Q: How does a small helical binder grip a surface that mixes oily side chains, charges of both signs and exposed loop backbone? That is the problem posed by this site on riboflavin kinase from Methanospirillum hungatei JF-1.

The target sequence is: MVTPEDLECLKRIALMGGLNTPVFLKTISLGSELGFSPQTASRRLRSLEQQGFISRTLGTDGQQVTITHGGEDALRQEYCDYYRLFGRQEKSLMLNGTVQSGLGEGAYYMSLQPYADQFQRILGFTPFPGTLNIRLLPGATLQRKRLSSAEWKVVQGFESEGRTFGDVRCLPCFIRDVPCGIIIPGRTHYPEELIEVVSPEGLRKRFSLKDGDEVTIEVTL

The starting minibinder is: SASAEELEAEARRLQAEYLRRFERILEEAEGSVDEDEIHAFIQELRASMKELIDSSDDEETKEELKKILFPFLPELYDRLEEFRRRNQ

Predicted starting complex, target first:
Amino acid sequence: MVTPEDLECLKRIALMGGLNTPVFLKTISLGSELGFSPQTASRRLRSLEQQGFISRTLGTDGQQVTITHGGEDALRQEYCDYYRLFGRQEKSLMLNGTVQSGLGEGAYYMSLQPYADQFQRILGFTPFPGTLNIRLLPGATLQRKRLSSAEWKVVQGFESEGRTFGDVRCLPCFIRDVPCGIIIPGRTHYPEELIEVVSPEGLRKRFSLKDGDEVTIEVTL
Amino acid sequence: SASAEELEAEARRLQAEYLRRFERILEEAEGSVDEDEIHAFIQELRASMKELIDSSDDEETKEELKKILFPFLPELYDRLEEFRRRNQ
Repeated sequence: MVTPEDLECLKRIALMGGLNTPVFLKTISLGSELGFSPQTASRRLRSLEQQGFISRTLGTDGQQVTITHGGEDALRQEYCDYYRLFGRQEKSLMLNGTVQSGLGEGAYYMSLQPYADQFQRILGFTPFPGTLNIRLLPGATLQRKRLSSAEWKVVQGFESEGRTFGDVRCLPCFIRDVPCGIIIPGRTHYPEELIEVVSPEGLRKRFSLKDGDEVTIEVTL
Repeated sequence: SASAEELEAEARRLQAEYLRRFERILEEAEGSVDEDEIHAFIQELRASMKELIDSSDDEETKEELKKILFPFLPELYDRLEEFRRRNQ
């Protein structure tokens, strides 16, 4: 059973070099990071080694420390506790961006009955003939990665009047109290930070939105 | 200030120009297209469409331009997908 103080020390060592990479460290540096004297840091390292959580090789001015399988298991138990507390609650993704005018082609596509019928089945509403374009902040790399890894639903393409129309990926979402959907047409490429939203009503009018206004999109993952 | 008839003619000229350029891209491809080139081409086309639509202050004229211009995008994608099928 690992003590809180030993666990914190073990975590710091793991963050310095990862779970499988030896870490060179000095007791002075470790102590400084954790708010301990070098003597206290030395005792923590000895305790971790005695419990089988690390292995050590002495050097001239410090030591090489490797996390053992036992140390990894201790950290994984802690991770599992956090996953039980936060993992289910992190099923929502919040995307922040600004309203941007687009070409207006969303009205054309949303007027096509085979798309509209599928959106009704997937999202629970018939789309307003139009889309809202939102430019996400460029520094939201983690948010964009989580969005791209979501379970996108597929609106199937079709043929009509001698033309073909591609698949569209969509995700249910909310803007304020309105159920919406994010869409990514499979044939059309927008900049990574630009997204389109379909909605049951015109959101610009509903919320009096203008270009540059901030909006938050809540995606349930 | 250009008339609605003049703007509609310009929309058809824009389509003809972009179709010729798109066909040349496909003709010069050797078994597969450069996806970055296609992406850049479509973005340029969209910007040109927006400029033309925005050049009118009349909402009825804008709607007529959109009816002309927007179906052109699926037409280009049809040609691209036909090219890909032939070269699988």

A: Every verdict on binding here, like every structure, comes from a computed prediction of the interface, not from measurement. The binder has 88 residues, and all the target residues we discuss are numbered above 100.

On binder helix 2, H39 rests against target H189, M49 touches L103, and R46 contacts L103 and Y190 while forming a salt bridge with E105. On helix 3, F70 lies across target L103, G104, E105 and Y108, P71 meets Y108 and R163, and P74 meets F165. Binder D78 hydrogen bonds to T164 and joins Y77 and E81 around target R187. This design is our template until a better one replaces it.

Q: What does I42M, on helix 2, do in the first round?

A: Predicted binding is about the same, so the template stays. Neither isoleucine nor the more flexible methionine keeps a steady hold on the target. Elsewhere, H39 gains a hydrogen bond to H189, while P71 slips off Y108.

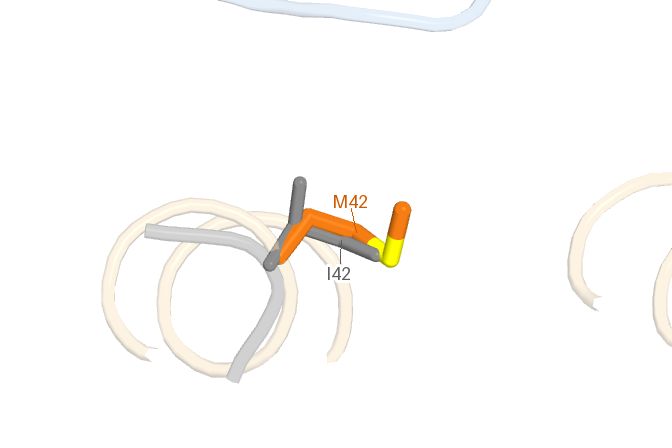
I42M, with the old side chain gray and the new one orange; target residues, blue in close-ups, are too distant to appear here. In every panel, a dashed line is a polar contact in that particular model; the description keeps to bonds found in a majority of the models.

Q: What about R46L+M49W+D78L?

A: The predicted effect is negative. The leucines cannot reproduce the salt bridges from R46 to E105 and D78 to R187, and tryptophan adds bulk where M49 meets L103. Any of these could matter, but the binder cannot be placed reliably enough to tell.

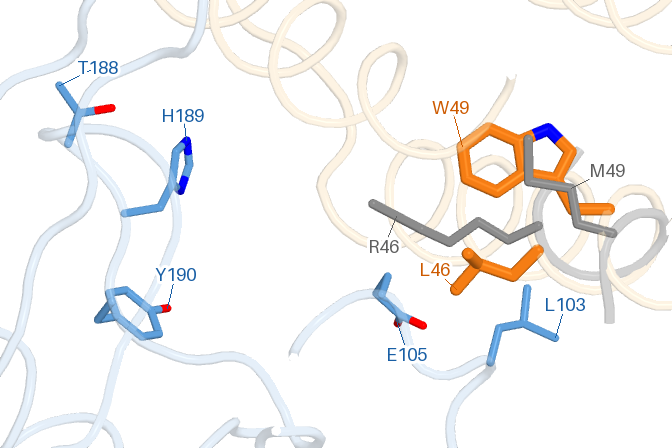
R46L and M49W with target L103, E105, T188, H189 and Y190.

Q: And P71S+Y77H+E81D, all on helix 3?

A: This set is expected to reduce affinity. It replaces the proline against Y108 and shortens two side chains that reach R187. Poorer packing or reach is plausible, though the modelled arrangement is too uncertain to show either.

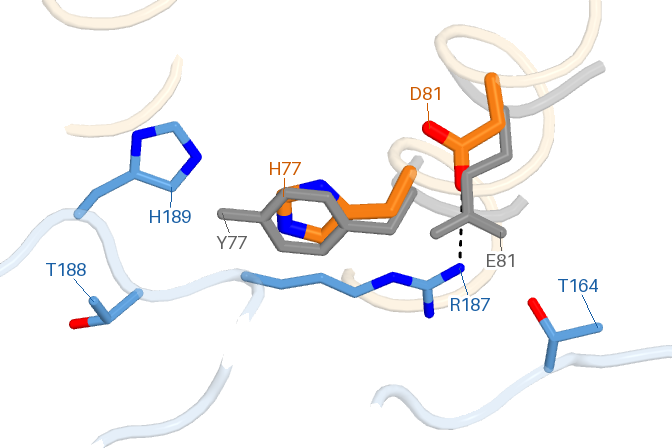
Y77H and E81D with target T164, R187, T188 and H189.

Q: How does E75D, on helix 3, fare?

A: It is predicted to improve binding greatly, and it becomes the template. E75 only grazes target R163, whereas D75 forms a salt bridge with it, and neighboring P74 now packs against that arginine too. In this setting, the shorter side chain seems to position the same charge better.

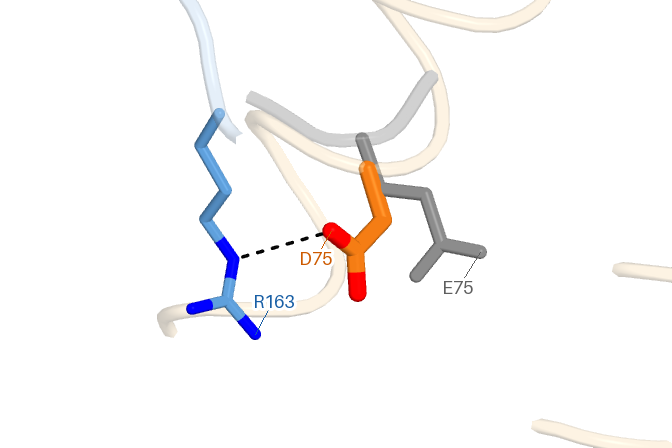
E75D beside target R163.

Q: What happens with D75Q?

A: The predicted effect is strongly negative, so D75 stays. Glutamine can hydrogen bond but has no charge to pair with R163. Losing the salt bridge is a likely cause, although no dependable structure emerges to confirm it.

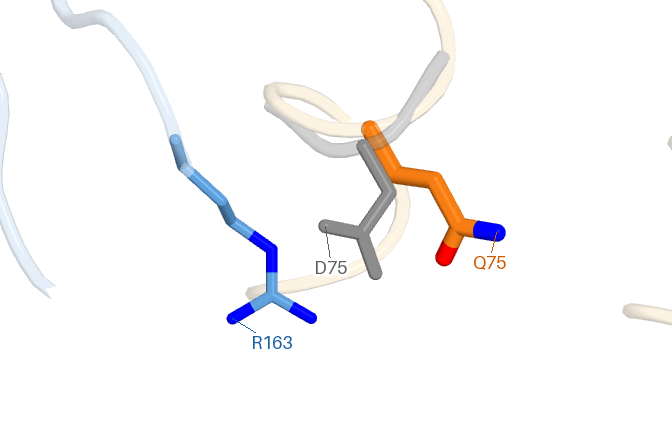
D75Q beside target R163.

Q: What does L73I do on the same helix?

A: It is expected to enhance affinity, and I73 is carried forward. Leucine brushes Y109, and isoleucine, which branches nearer the backbone, brushes both E105 and Y109. Binder K50 gains contact with L103, while D78 loses its salt bridge to R187. The helices may settle differently, but these contacts offer no clear explanation.

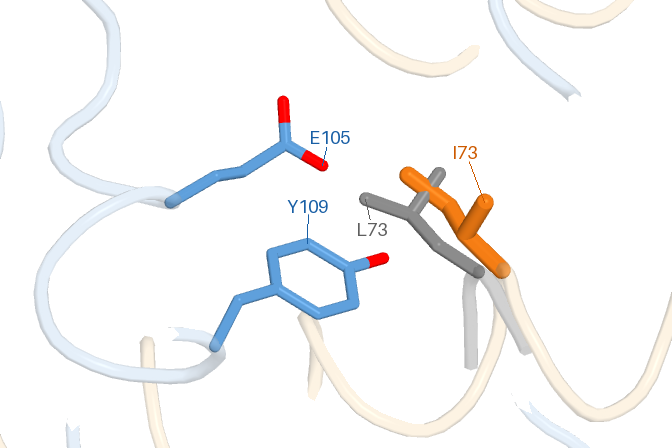
L73I with target E105 and Y109.

Q: And I42M on this template?

A: Expected affinity is essentially unchanged, and I42 stays. Methionine now reaches H189, as does binder I38, yet the added packing brings no evident benefit.

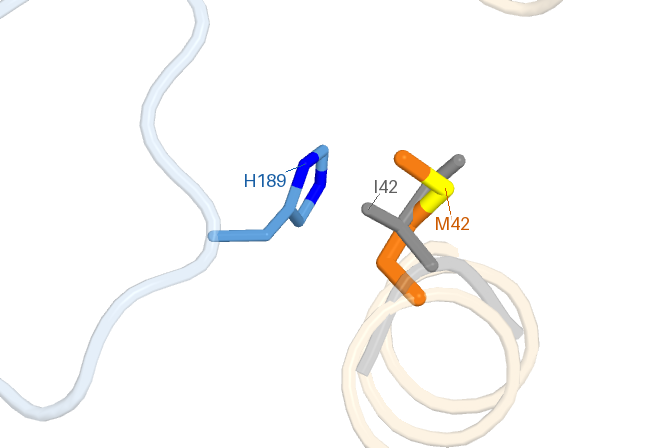
I42M with target H189.

Q: What about H39A, on helix 2?

A: That is predicted to impair binding. Alanine still touches H189, and binder E35 and Y77 pick up contacts with it. Presumably they do not make up for the surface or polar character of the lost histidine ring.

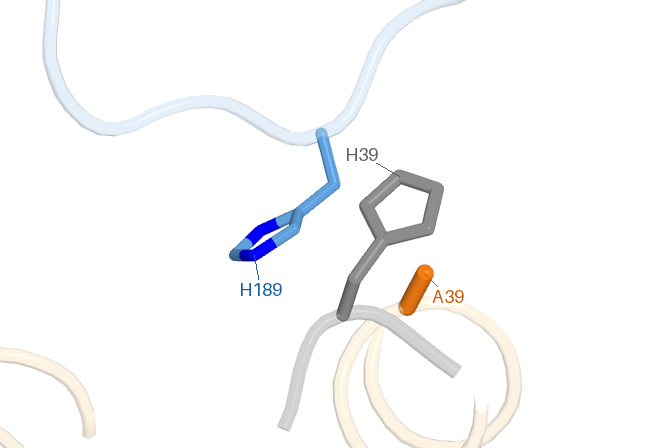
H39A with target H189.

Q: How does H39E compare with the template?

A: It is expected to reduce affinity sharply. Glutamate also rests on H189, but P71 and D78 lose their packing against R163. A negative charge here may shift how the binder sits, with consequences for helix 3.

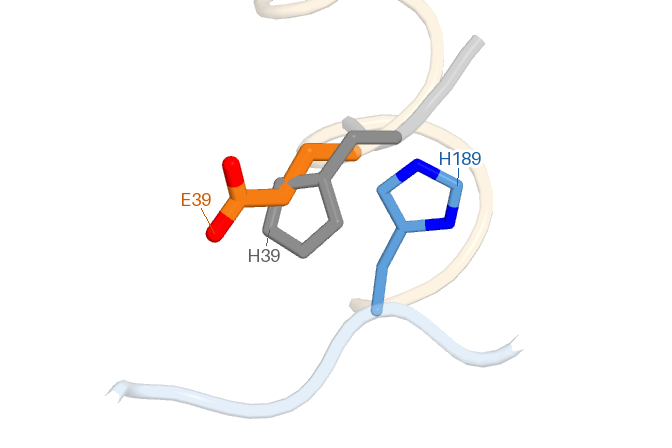
H39E with target H189.

Q: What comes of A4P+S48N+F70I?

A: The predicted effect is negative. Position 4 on helix 1 and position 48 on helix 2 have no lasting target contact before or after, though proline can disturb a helix. I70 keeps L103, E105 and Y108 but misses G104, and R46 and K50 leave L103. This round cannot separate the three mutations.

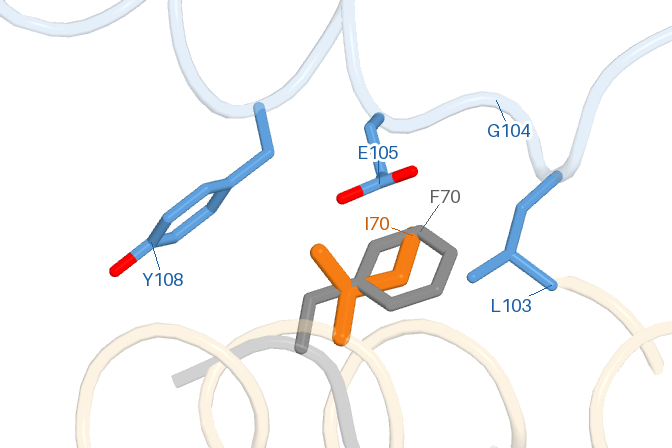
F70I with target L103, G104, E105 and Y108.

Q: And F70I alone?

A: It too is predicted to impair binding. Isoleucine holds E105 and Y108 but loses L103 and G104, and packing on R163 thins out. A flat phenyl ring probably spans this patch better than a short, branched side chain.

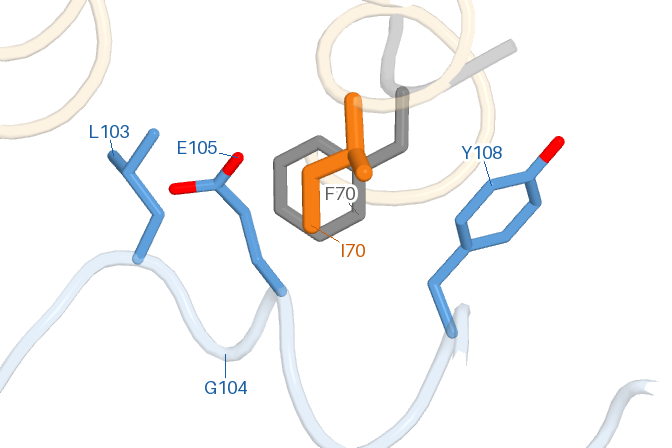
The single mutation F70I among target L103, G104, E105 and Y108.

Q: What does P74V, on helix 3, do?

A: Valine is expected to reduce affinity. It keeps proline's contact with F165 and also touches Y109 and R163, but D78 loses its packing on R163 and a hydrogen bond to T164. Proline's compact ring may let that target strand lie more favorably against the helix.

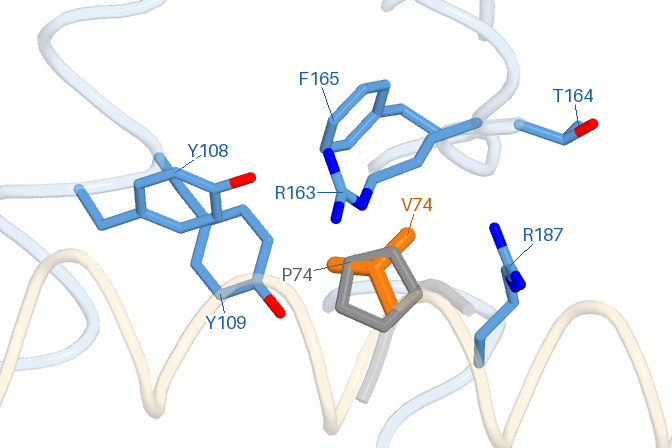
P74V with target Y108, Y109, R163, T164, F165 and R187.

Q: What about F70Y?

A: The predicted effect is large and negative. Tyrosine adds only a hydroxyl to the ring that covers L103, G104, E105 and Y108, yet the binder no longer has a credible placement. Perhaps the hydroxyl lacks room or a hydrogen-bond partner.

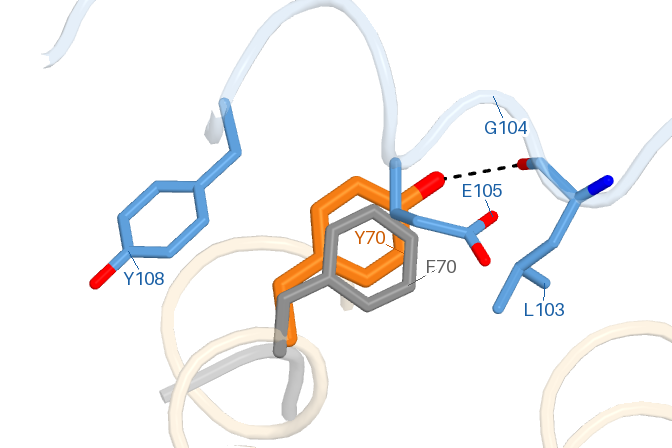
F70Y with target L103, G104, E105 and Y108.

Q: How does H39A+D57E+F70I turn out?

A: The predicted effect is roughly neutral, and the template stays. A39 still touches H189, I70 meets L103, E105 and Y108, and loop position 57 makes no steady contact either way. R46 gains a hydrogen bond to the H189 backbone, but that also happens with F70I alone. The contacts do not explain why two individually unfavorable mutations are tolerated here.

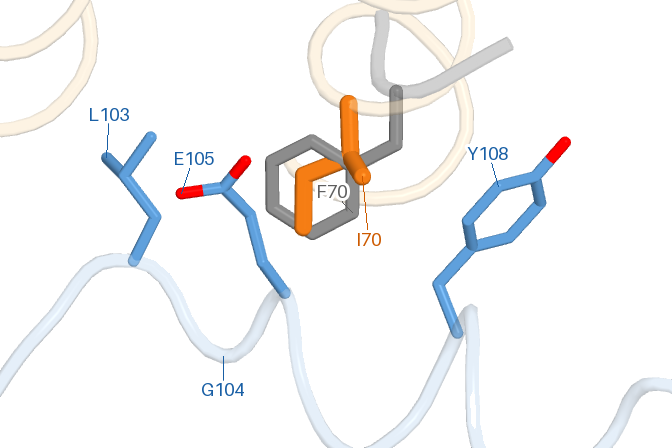
F70I from the combined mutant, with target L103, G104, E105 and Y108.

Q: And H39N+D75E+D78N?

A: Together they are predicted to improve binding, and all three enter the template. N39 adds a hydrogen bond to its packing on H189. E75 both lies against R163 and keeps the salt bridge, so glutamate can serve here in this context.

N78 still packs on R163 and T164, trading aspartate's hydrogen bonds for backbone-mediated ones with G162 and T164. The backbones of P74 and T164 also bond, while Y77 loses its hydrogen bond to R187. A closer fit along the target strand may explain the gain, but no single mutation can take the credit.

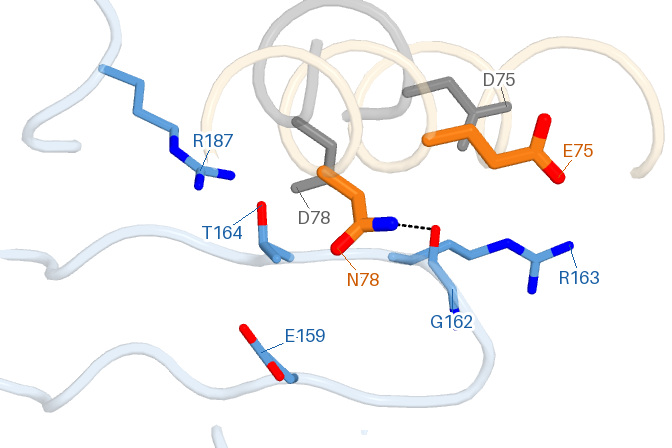
D78N and D75E with target E159, G162, R163, T164 and R187.

Q: What does Y77H do by itself?

A: It is expected to reduce affinity. The smaller ring on helix 3 still leans on R187, but N39 on helix 2 loses its hold on H189. Tyrosine's bulk may help seat both helices against that loop.

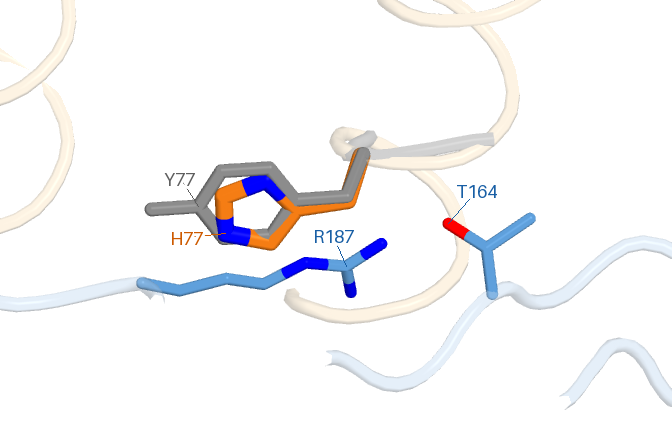
Y77H with target T164 and R187.

Q: What about N39W+I53T+R85E?

A: This combination is predicted to impair binding severely. Tryptophan replaces the small amide bonded to H189, and threonine makes a helix 2 position near L103 more polar. On helix 3, R85E reverses a charge that pairs with target E159. Crowding and repulsion are both plausible, but the new geometry is too doubtful to judge.

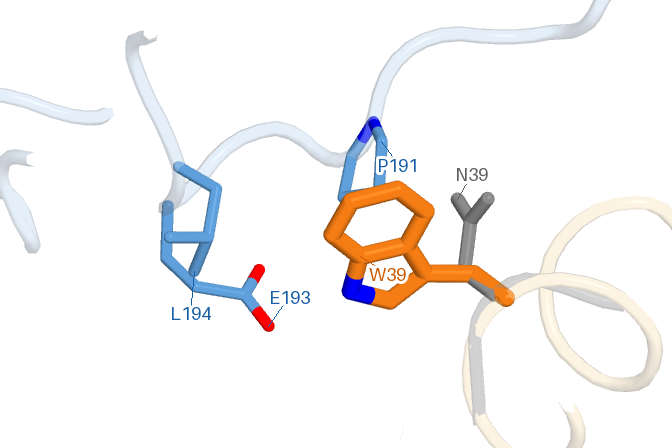
N39W, with the old binder laid onto the new pose, near target P191, E193 and L194.

Q: How does K50Y, on helix 2, fare?

A: Its predicted effect is negative. Tyrosine keeps lysine's contact with L103 and adds hydrogen bonds to the L103 backbone and to E105. However, R46 stops packing on both residues, and F70 loses L103. The new ring seems to gain its contacts at its neighbors' expense.

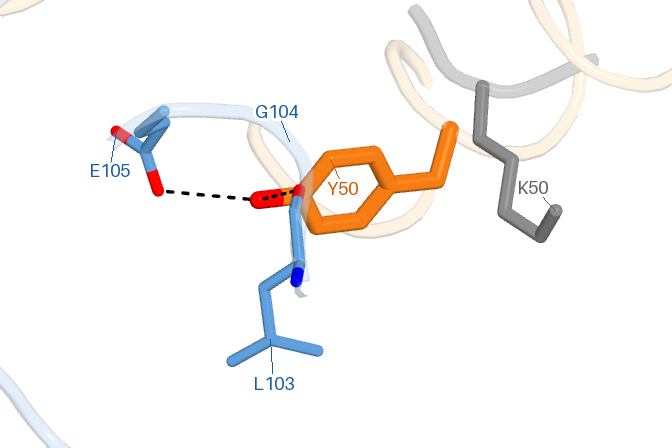
K50Y with target L103, G104 and E105.

Q: And F70Q+P74Y+E81H?

A: These are expected to reduce affinity greatly. A polar amide replaces the ring against L103 and Y108, a bulky tyrosine replaces the proline beside F165, and histidine replaces an acid at the fringe of T164 and R187. Disrupted packing is a reasonable guess, though the new contacts cannot be trusted.

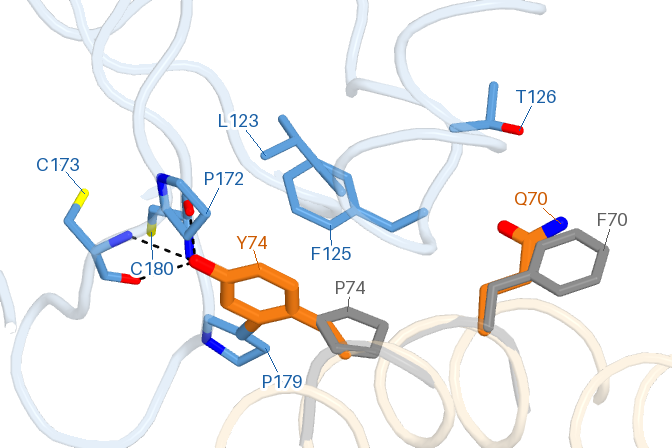
P74Y and F70Q, with the old binder laid onto the new pose, near target residues including L123, F125, P172 and P179.

Q: Which design comes out best overall?

A: It is the starting binder with H39N+L73I+D78N, position 75 having returned to glutamate. It is predicted to bind far better than the start, and its interface is modelled with confidence.

Its sequence is: SASAEELEAEARRLQAEYLRRFERILEEAEGSVDEDEINAFIQELRASMKELIDSSDDEETKEELKKILFPFIPELYNRLEEFRRRNQ

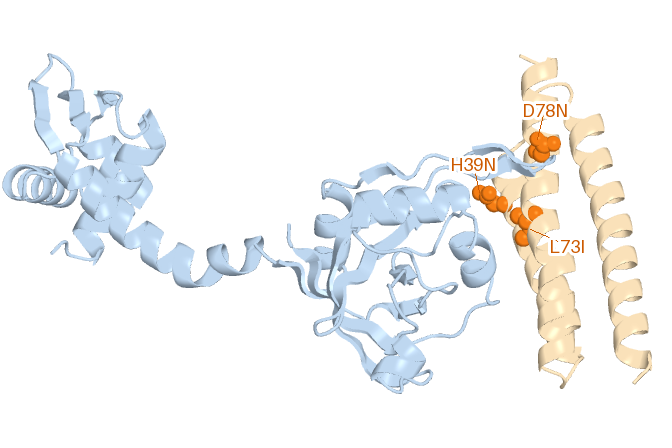
The whole final complex, with the target pale blue, the binder pale orange and side chains that differ from the start as orange spheres.

Q: So what does this target want from a binder?

A: The predictions favor a nonpolar center on helix 3: phenylalanine at 70 over target L103, G104 and Y108, compact prolines at 71 and 74 against Y108, R163 and F165, and isoleucine at 73. Around it, they favor complementary charges, with an acid at 75 for R163, its best length apparently depending on context. The arginines at 46 and 85 pair with E105 and E159, though neither is tested alone. Tyrosine suits position 77 beside R187, and asparagines at 39 and 78, introduced together with E75, supply hydrogen bonds to H189 and around G162 and T164.

The predictions generally disfavor isoleucine or tyrosine at 70, valine at 74, glutamine at 75, histidine at 77, alanine or glutamate at 39, and tyrosine at 50. Added contacts do not guarantee better predicted binding, especially when existing ones are lost in exchange.